# Reading replacements in a minibinder against dihydrofolate reductase

The target is dihydrofolate reductase from Lachnospiraceae: MILIAAVDSAWAIGKGGRLLVKIPRDQKLFLEETLGKTVIMGRKTFLDLPGQQPLYGRRNIVLSRSPEFAPKGVTVCHSIGEVLREVRELPRDEVFVCGGESIYRDFLPYADSAEITKIDYLYDGDRFFPNLDRDSEWELTRESEEETYFDLPFSFCRYERKSGGMRIE

The starting minibinder, our first lead, is: MKFTAEERDELYMLALEFAEYLDEEAKKQGYGFSEMEKFLEANKNRPYYKAYQKLWDAVDKYEVKQ

Folding the sequences together gives this model.
């Protein structure tokens, strides 16, 4: 299970229910890496997708407590346990967790790695990814060359859990 | 008008590629990220910006064939 997120210098992921910034290069990488695989997201993240439609060529799993939330082409789960059962037979490197804050927090124990886009800027964010640089169970294993979007520096980082994610059995 | 889910995905990828081009143009003109709206406003009547807006409108508004 792979977490995938973009964070600022304070590990902020959003403000007011929206992404801090949408970097086209990062969005393209996300689409390319997840194609043909499984994506897990919260209801708010799904509603922020283009046209509020499931991502083409992916198995879309949306975690929502709302019994009335039933968009076409989506597997809706109502608990973490339902999501974990839904993906337990899938290759772990083909399952991506895409946010938001509560989704990242709840799935962190089960994740093997995290693909983190680090934006070298400090926003006034109100939603966060757990700070992996301060988590002794996680280590930075890869960091790309710095790129820019306008004047915003960013890099692609991979973090790996030293013991691997918890198993669903 | 309806598109297939694959056609929508292709439009989205194209829109993102176009956004990368606009980023390069903004850099050449000396706009930083905090000035992105100024860049877009200054270019709102240019044909390439109008094309970009239409592309994103299509990505956001199309329906998937059943």
């Amino acid at each position: 299970m792979i977490l995938i997120a973009a964070v600022d210098s304070a590990w902020a992921i959003g403000k007011g229910g929206r992404l801090l910034v949408k970097i086209p290069r990062d969005q393209k990488l996300f689409l390319e890496e997840t194609l043909g695989k499984t994506v897990i997201m919260g209801r708010k993240t799904f509603l922020d997708l283009p046209g509020q439609q499931p991502l083409y060529g992916r198995r879309n799993i949306v975690l929502s407590r709302s019994p009335e939330f039933a968009p076409k082409g989506v597997t809706v789960c109502h608990s973490i346990g339902e999501v974990l059962r839904e993906v337990r037979e899938l290759p772990r490197d083909e399952v991506f967790v895409c946010g938001g804050e509560s989704i990242y927090r709840d799935f962190l124990p089960y994740a093997d790695s995290a693909e983190i886009t680090k934006i070298d800027y400090l926003y006034d964010g109100d939603r966060f990814f757990p700070n992996l640089d301060r988590d002794s169970e996680w280590e930075l294993t890869r960091e790309s060359e710095e790129e820019t979007y306008f004047d915003l520096p960013f890099s692609f980082c991979r973090y790996e859990r030293k013991s691997g994610g918890m198993r669903i059995e | 008008m309806k598109f297939t889910a694959e056609e929508r995905d292709e439009l989205y990828m194209l829109a993102l590629e176009f956004a990368e081009y606009l980023d390069e143009e903004a850099k050449k003109q000396g706009y930083g990220f905090s000035e992105m709206e100024k860049f877009l406003e200054a270019n709102k009547n240019r044909p390439y910006y109008k094309a970009y807006q239409k592309l994103w409108d299509a990505v956001d508004k199309y329906e998937v064939k059943q």

All structures and binding effects here, however plausible, are computed and not measured.

## Lys27Asn

Binder Lys27, in the first helix, hydrogen-bonds to target Thr148 and rests against Phe150. Does Lys27Asn improve affinity?

No, predicted affinity is steady, and the current lead stays. Asparagine loses Thr148 but keeps touching Phe150 and hydrogen-bonds to its backbone, probably an even trade.

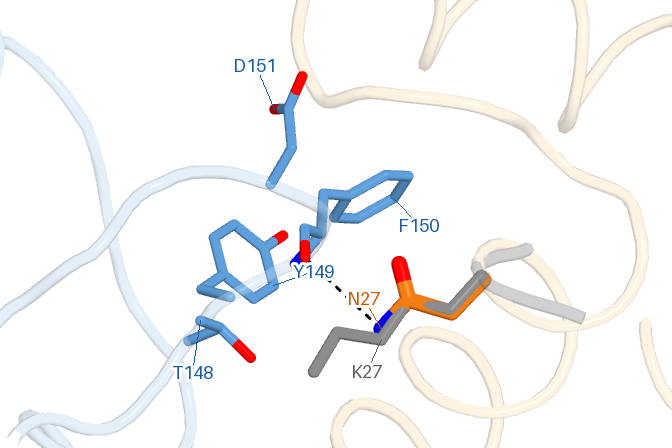
Lys27Asn near target Thr148 and Phe150, with the old side chain gray, the new one orange and target residues blue. Here and below, any dashes link polar atoms that lie close in one sampled model; the description keeps to bonds found in a majority of the models.

## Glu6Asp and Phe33Ile

Binder Glu6, in the first helix, touches target Tyr56, while the loop residue Phe33 lies against target Val21, Tyr149, Phe150 and Leu152. Is the Glu6Asp, Phe33Ile mutant a poorer binder than the current lead?

Yes, it is predicted to be poorer, and no reliable complex emerges. Branched isoleucine may cover this hydrophobic patch less well than a ring, though the shorter acid could also be responsible.

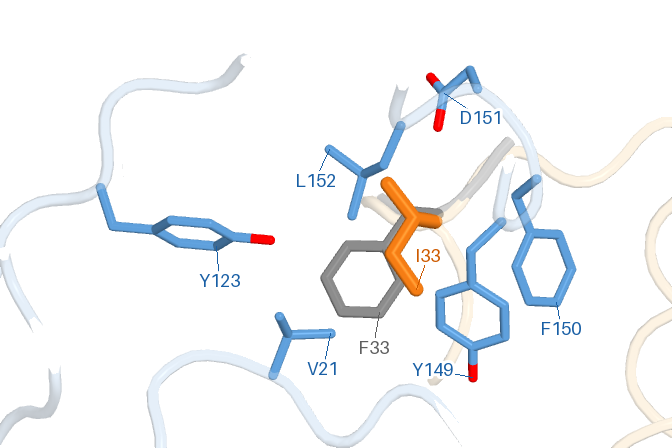
Phe33Ile beside target Val21, Tyr149, Phe150 and Leu152.

## Leu16Ala and Ala26Asn

Along the binder's first helix, Leu16 meets target Pro24, Gln27 and Lys28, and Ala26 meets target Phe150. Do Leu16Ala and Ala26Asn weaken or strengthen the grip?

They weaken the predicted grip greatly and leave the placement uncertain. Trimming leucine may open a gap, while asparagine may crowd the target's ring.

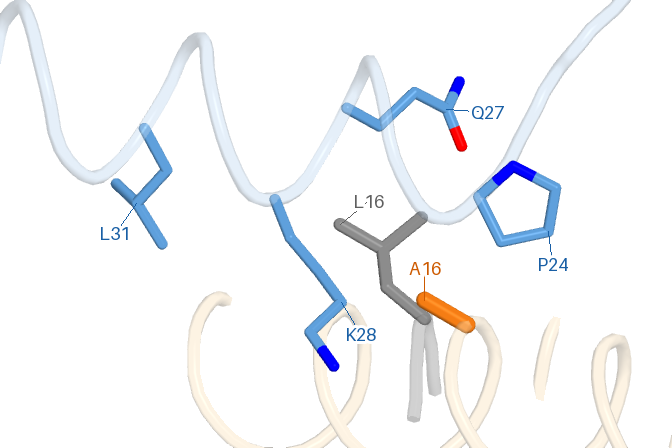
Leu16Ala facing target Pro24, Gln27 and Lys28.

## Tyr12Glu and Asp23Ser

In the same helix, Tyr12 hydrogen-bonds to target Gln27 and touches Leu31 and Pro50. Binder Asp23 contacts target Tyr149 and Phe150, hydrogen-bonding to the latter's backbone. Do Tyr12Glu and Asp23Ser raise affinity?

No, computed affinity drops, with no dependable model of the complex. A charge replacing a ring against nonpolar neighbors is a plausible cause, although neither replacement is tested alone.

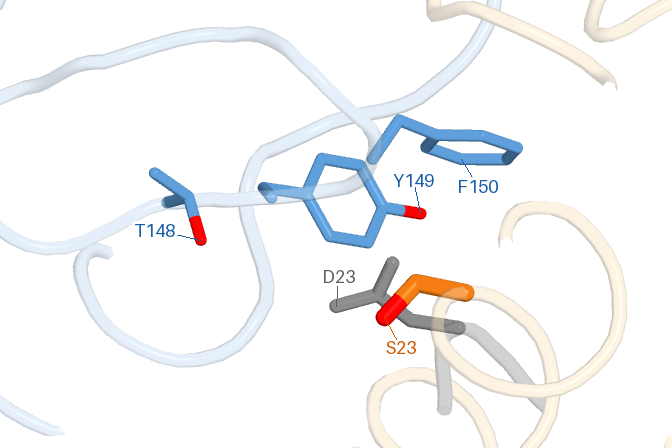
Asp23Ser near target Tyr149 and Phe150.

## Arg8Gln, Glu17Gln and Lys27Gln

Binder Arg8, early in the first helix, hydrogen-bonds to the backbone of target Pro50 and touches Gln53. Binder Glu17 meets target Lys28, and binder Lys27 holds target Thr148. With glutamine at all three positions, is the mutant a poorer binder?

Yes, it is predicted to be far poorer, and its position is unresolved. Losing the reach of the basic side chains or the acid's attraction to target Lys28 could each contribute.

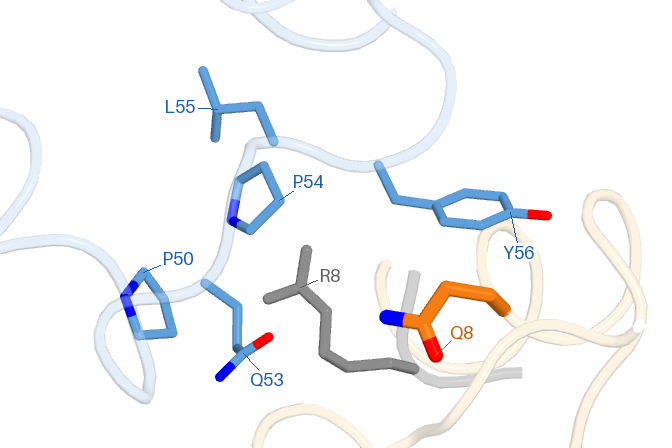
Arg8Gln near target Pro50 and Gln53.

## Glu17Asp, Asp23Ser and Val64Pro

Binder Glu17 rests on target Lys28, binder Asp23 on target Tyr149 and Phe150, and Val64, in the binder's tail, on target Gln53. Do Glu17Asp, Asp23Ser and Val64Pro loosen or tighten the hold?

They tighten the modelled hold, and this mutant becomes the current lead. Binder Asp17 forms a salt bridge with target Lys28, though binder Glu20 loses its own. Ser23 keeps the aromatic contacts without the hydrogen bond. Pro64 leaves the target, and binder Tyr62 now meets Gln53. The shorter acid may place its charge better, but the credit cannot be divided. Serine's success here does point toward Tyr12Glu as the earlier problem.

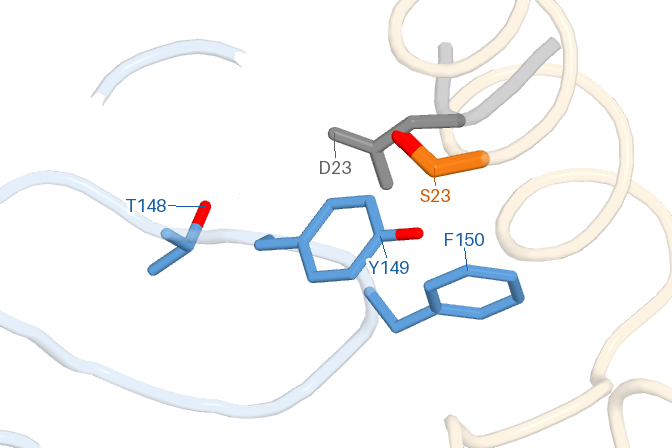
Asp23Ser alongside target Thr148, Tyr149 and Phe150.

## Ala26Val, Tyr31Trp and Met36Leu

Binder Ala26 and the second helix's Met36 press on target Phe150, which the binder's loop residue Tyr31 only grazes. Do Ala26Val, Tyr31Trp and Met36Leu improve affinity?

No, predicted affinity falls sharply, and no convincing arrangement is found. Added bulk and branching may leave too little room for the target's ring.

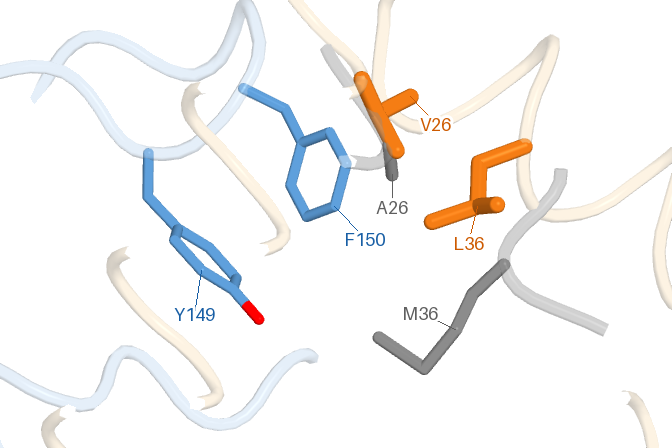
Met36Leu and Ala26Val around target Tyr149 and Phe150.

## Glu20Arg, Ala26Gly and Tyr31Phe

Binder Glu20, midway along the first helix, brushes target Pro24 and Arg25. Binder Ala26 touches target Phe150, and binder Tyr31 skims it. Is the Glu20Arg, Ala26Gly, Tyr31Phe mutant poorer than the current lead?

Yes, its predicted binding is much poorer, with no trustworthy placement. Arginine brings positive charge toward target Arg25 and Lys28, so repulsion is one candidate explanation.

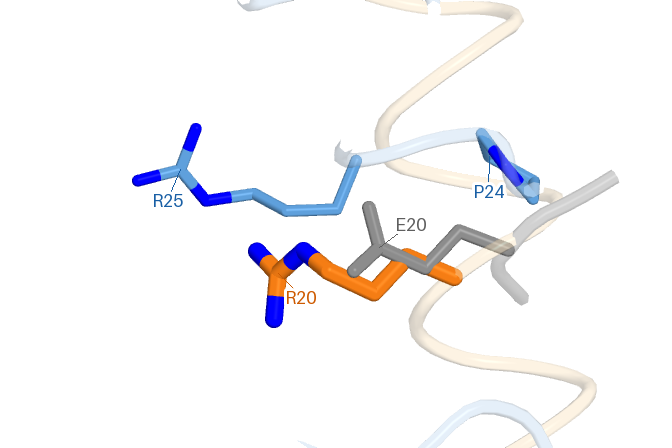
Glu20Arg near target Pro24 and Arg25.

## Phe33Tyr

Binder Phe33 still covers target Val21, Tyr149, Phe150 and Leu152, with a backbone hydrogen bond to Asp151. Does Phe33Tyr weaken or strengthen the grip?

Neither: the computed grip is essentially unchanged, so the current lead stays. Tyrosine keeps all these contacts, suggesting that the ring does the work and the hydroxyl is merely tolerated.

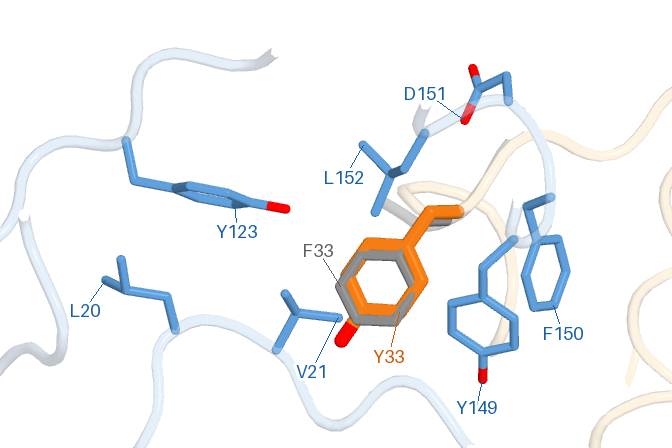
Phe33Tyr among target Val21, Tyr149, Phe150, Asp151 and Leu152.

## Ser34Glu, Met36Val and Tyr62Trp

The binder's loop residue Ser34 has no lasting target contact. Binder Met36 touches target Phe150, and the tail's Tyr62 touches target Gln53. Do Ser34Glu, Met36Val and Tyr62Trp increase affinity?

Yes, predicted affinity improves, making this the current lead. Glu34 hydrogen-bonds to target Tyr121, Val36 keeps target Phe150, and Trp62 spans target Pro50 and Gln53. Binder Phe33 also trades target Val21 for Tyr121. The acid's reach and the broader ring may both help, though neither is isolated.

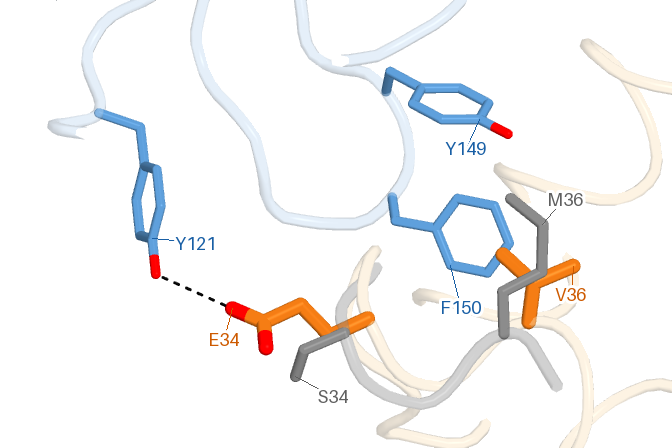
Met36Val and Ser34Glu near target Tyr121, Tyr149 and Phe150.

## Glu6Asp and Arg8Glu

Binder Glu6 now touches and hydrogen-bonds to target Tyr56, while binder Arg8 lies against target Pro50. Do Glu6Asp and Arg8Glu make a poorer binder?

Yes, a far poorer one in the prediction. Asp6 still touches Tyr56 but loses the hydrogen bond, and Glu8 scarcely reaches Pro50. Both side chains may be too short, which would fit the earlier setbacks involving these positions.

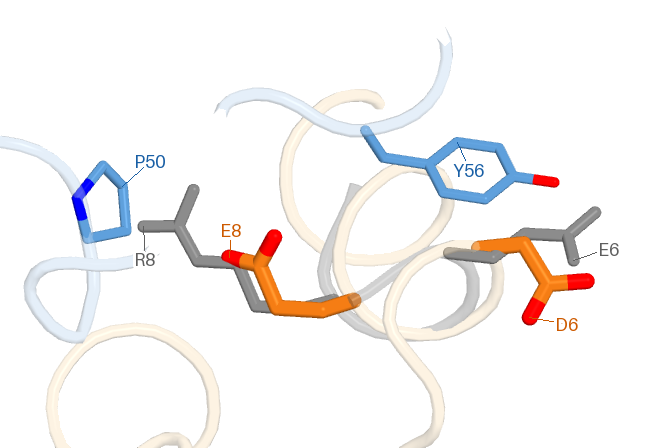
Arg8Glu and Glu6Asp facing target Pro50 and Tyr56.

## Glu20Arg, Ser23Arg and Tyr31Phe

Binder Glu20 touches target Arg25 but also sits near the like-charged Glu147. Binder Ser23 meets target Tyr149 and Phe150, and binder Tyr31 meets Phe150. Do Glu20Arg, Ser23Arg and Tyr31Phe loosen or tighten the hold?

They loosen the predicted hold severely, and the complex cannot be modelled with confidence. Any relief near target Glu147 may be outweighed by repulsion from Arg25 or by crowding at binder position 23.

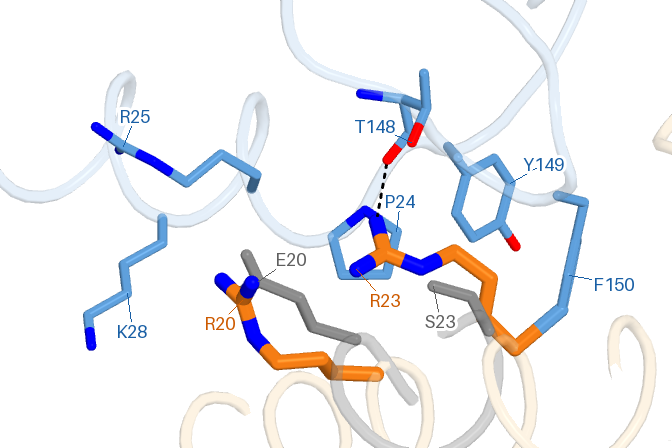
Ser23Arg and Glu20Arg near target Arg25, Lys28, Tyr149 and Phe150.

## Tyr31Phe and Val36Ala

Binder Tyr31 and Val36 both rest on target Phe150. Do Tyr31Phe and Val36Ala improve affinity?

No, computed affinity holds steady, and the current lead is kept. Ala36 still touches the ring, while Phe31 only brushes it. Elsewhere, binder Glu20 regains its salt bridge to target Lys28 as some first-helix packing slips. Tyr31Phe seems tolerable, which shifts suspicion for its earlier setbacks toward Glu20Arg, present in both.

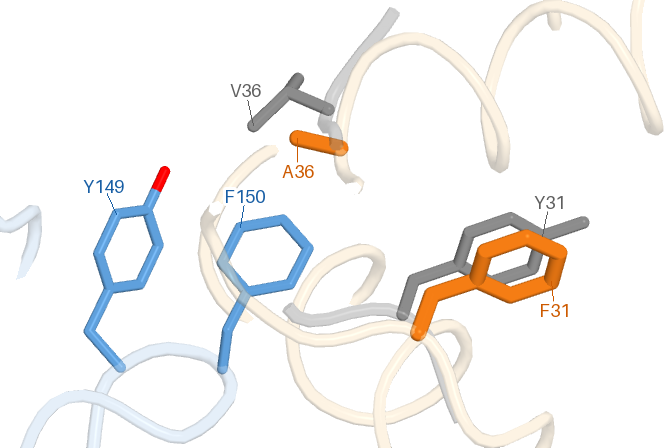
Val36Ala and Tyr31Phe beside target Tyr149 and Phe150.

## Glu20Tyr, Ser23Ile and Val36Met

Binder Glu20 lies against target Arg25, while binder Ser23 and Val36 flank target Phe150. Is the Glu20Tyr, Ser23Ile, Val36Met mutant a poorer binder?

Yes, it is expected to be far poorer, and its placement is doubtful. Methionine was accommodated in earlier leads, so the lost acid at 20 or the added bulk at 23 seems likelier to be responsible.

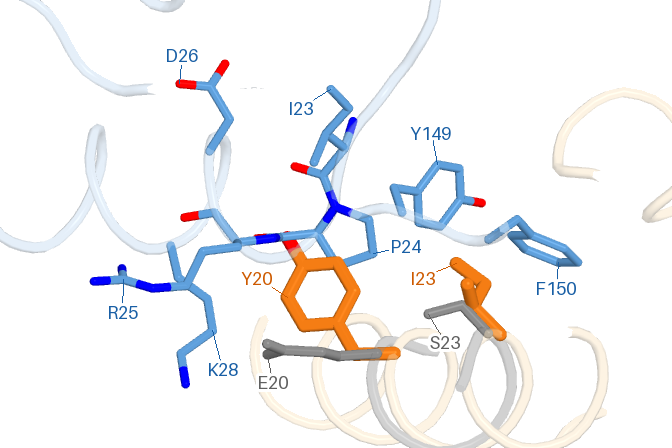
Glu20Tyr and Ser23Ile, laid onto the earlier design's pose, near target Arg25, Lys28, Tyr149 and Phe150.

## Gly32Ser

Gly32, in the binder's loop, makes only glancing contact with target Phe150 and Asp151. Does Gly32Ser weaken or strengthen the grip?

It strengthens the predicted grip and gives us a new current lead. Serine's contact is just as faint, although neighboring binder Phe33 exchanges target Tyr123 for Asp151. The contacts do not really explain the gain; serine may restrain the loop in a useful shape.

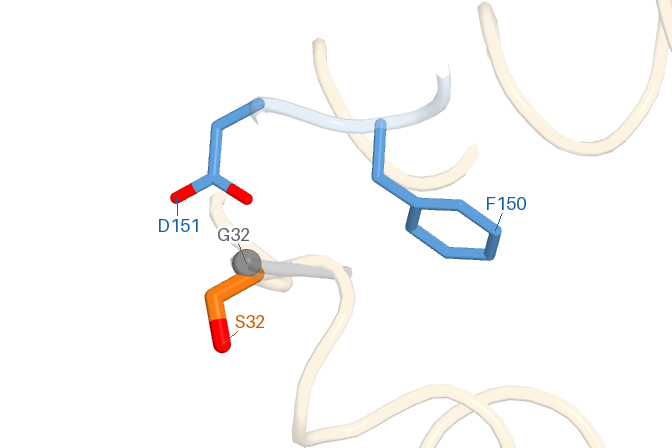
Gly32Ser near target Phe150 and Asp151.

## Ala19Gly and Ala26Gly

In the binder's first helix, Ala19 touches target Pro24 and Ala26 touches target Phe150. Do Ala19Gly and Ala26Gly raise affinity?

Yes, modelled affinity rises, and both enter the current lead. The glycines hardly touch the target, but binder Glu20 now meets target Pro24, binder Ser23 hydrogen-bonds to the target's Phe150 backbone, and binder Val36 reaches target Tyr149. Glycine usually destabilizes helices, yet removing these methyl groups may let neighbors settle closer. The earlier setback with Ala26Gly therefore probably came from its companions.

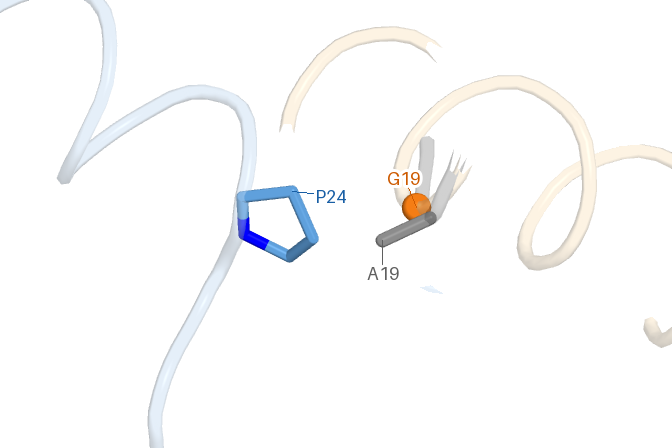
Ala19Gly opposite target Pro24.

## Ala5Gly, Tyr12Glu and Phe33Tyr

Ala5, near the start of the binder's first helix, touches target Tyr56. Binder Tyr12 covers target Leu31 and Pro50, and binder Phe33 meets target Tyr121, Asp151 and Leu152. Do Ala5Gly, Tyr12Glu and Phe33Tyr make a poorer binder?

Yes, predicted binding is far poorer. Gly5 barely reaches the target, Glu12 has no stable contact, and binder Arg8 loses its backbone hydrogen bond to target Pro50. Tyr33 gains contacts, including a hydrogen bond to target Tyr123. Since Phe33Tyr alone was neutral earlier, the damage probably lies in the first helix.

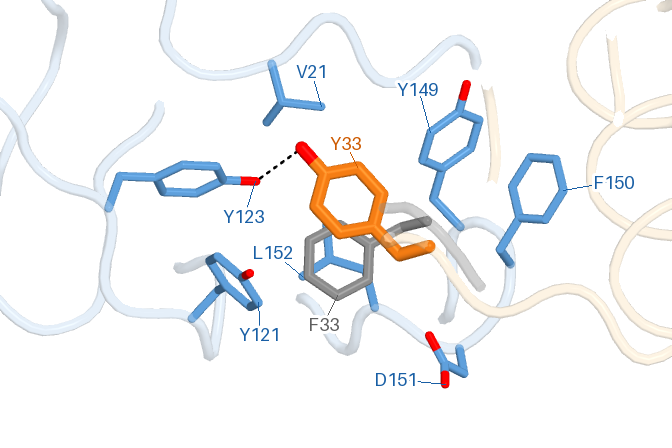
Phe33Tyr among target Tyr121, Tyr123, Tyr149 and Leu152.

## What this target wants

The best design is the Ala19Gly, Ala26Gly mutant, which also carries Glu17Asp, Asp23Ser, Gly32Ser, Ser34Glu, Met36Val, Tyr62Trp and Val64Pro. It is predicted to bind far better than the start, with a confidently modelled interface.

Its sequence is: MKFTAEERDELYMLALDFGEYLSEEGKKQGYSFEEVEKFLEANKNRPYYKAYQKLWDAVDKWEPKQ

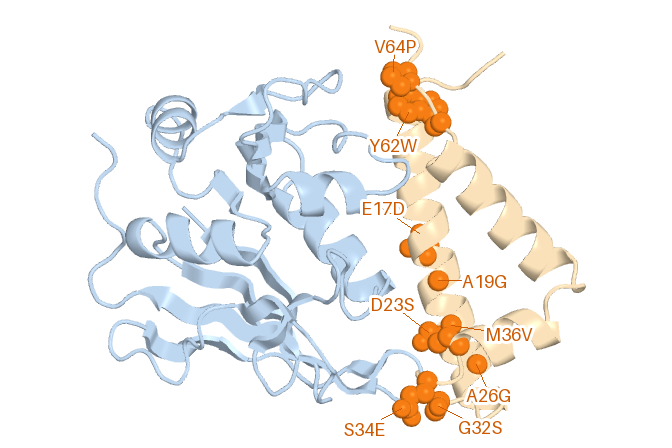
The whole final complex, with the target pale blue, the binder pale orange and side chains that differ from the start as orange spheres.

The predictions favor a first helix that lays Tyr12, Met13 and Leu16 across the target surface formed by Pro24, Lys28, Leu31 and Pro50. They favor long side chains at binder positions 6 and 8, reaching target Tyr56 and Pro50, and acids at 17 and 20, facing target Lys28 and Arg25.

Around target Tyr149 and Phe150, the models prefer compact binder residues: serine at 23, glycine at 26, and valine or alanine at 36. Glycine at 19 likewise appears to leave room for target Pro24. The binder's loop does best with serine at 32, an aromatic ring at 33 and glutamate at 34 reaching target Tyr121, while the tail's Trp62 covers target Gln53.

The predictions argue against an acid at binder position 8 or 12, arginine or tyrosine at 20, a trimmed Leu16, and bulk at 23 or 26. Most of these preferences come from combined replacements, so they are firmer as a pattern than for any single residue.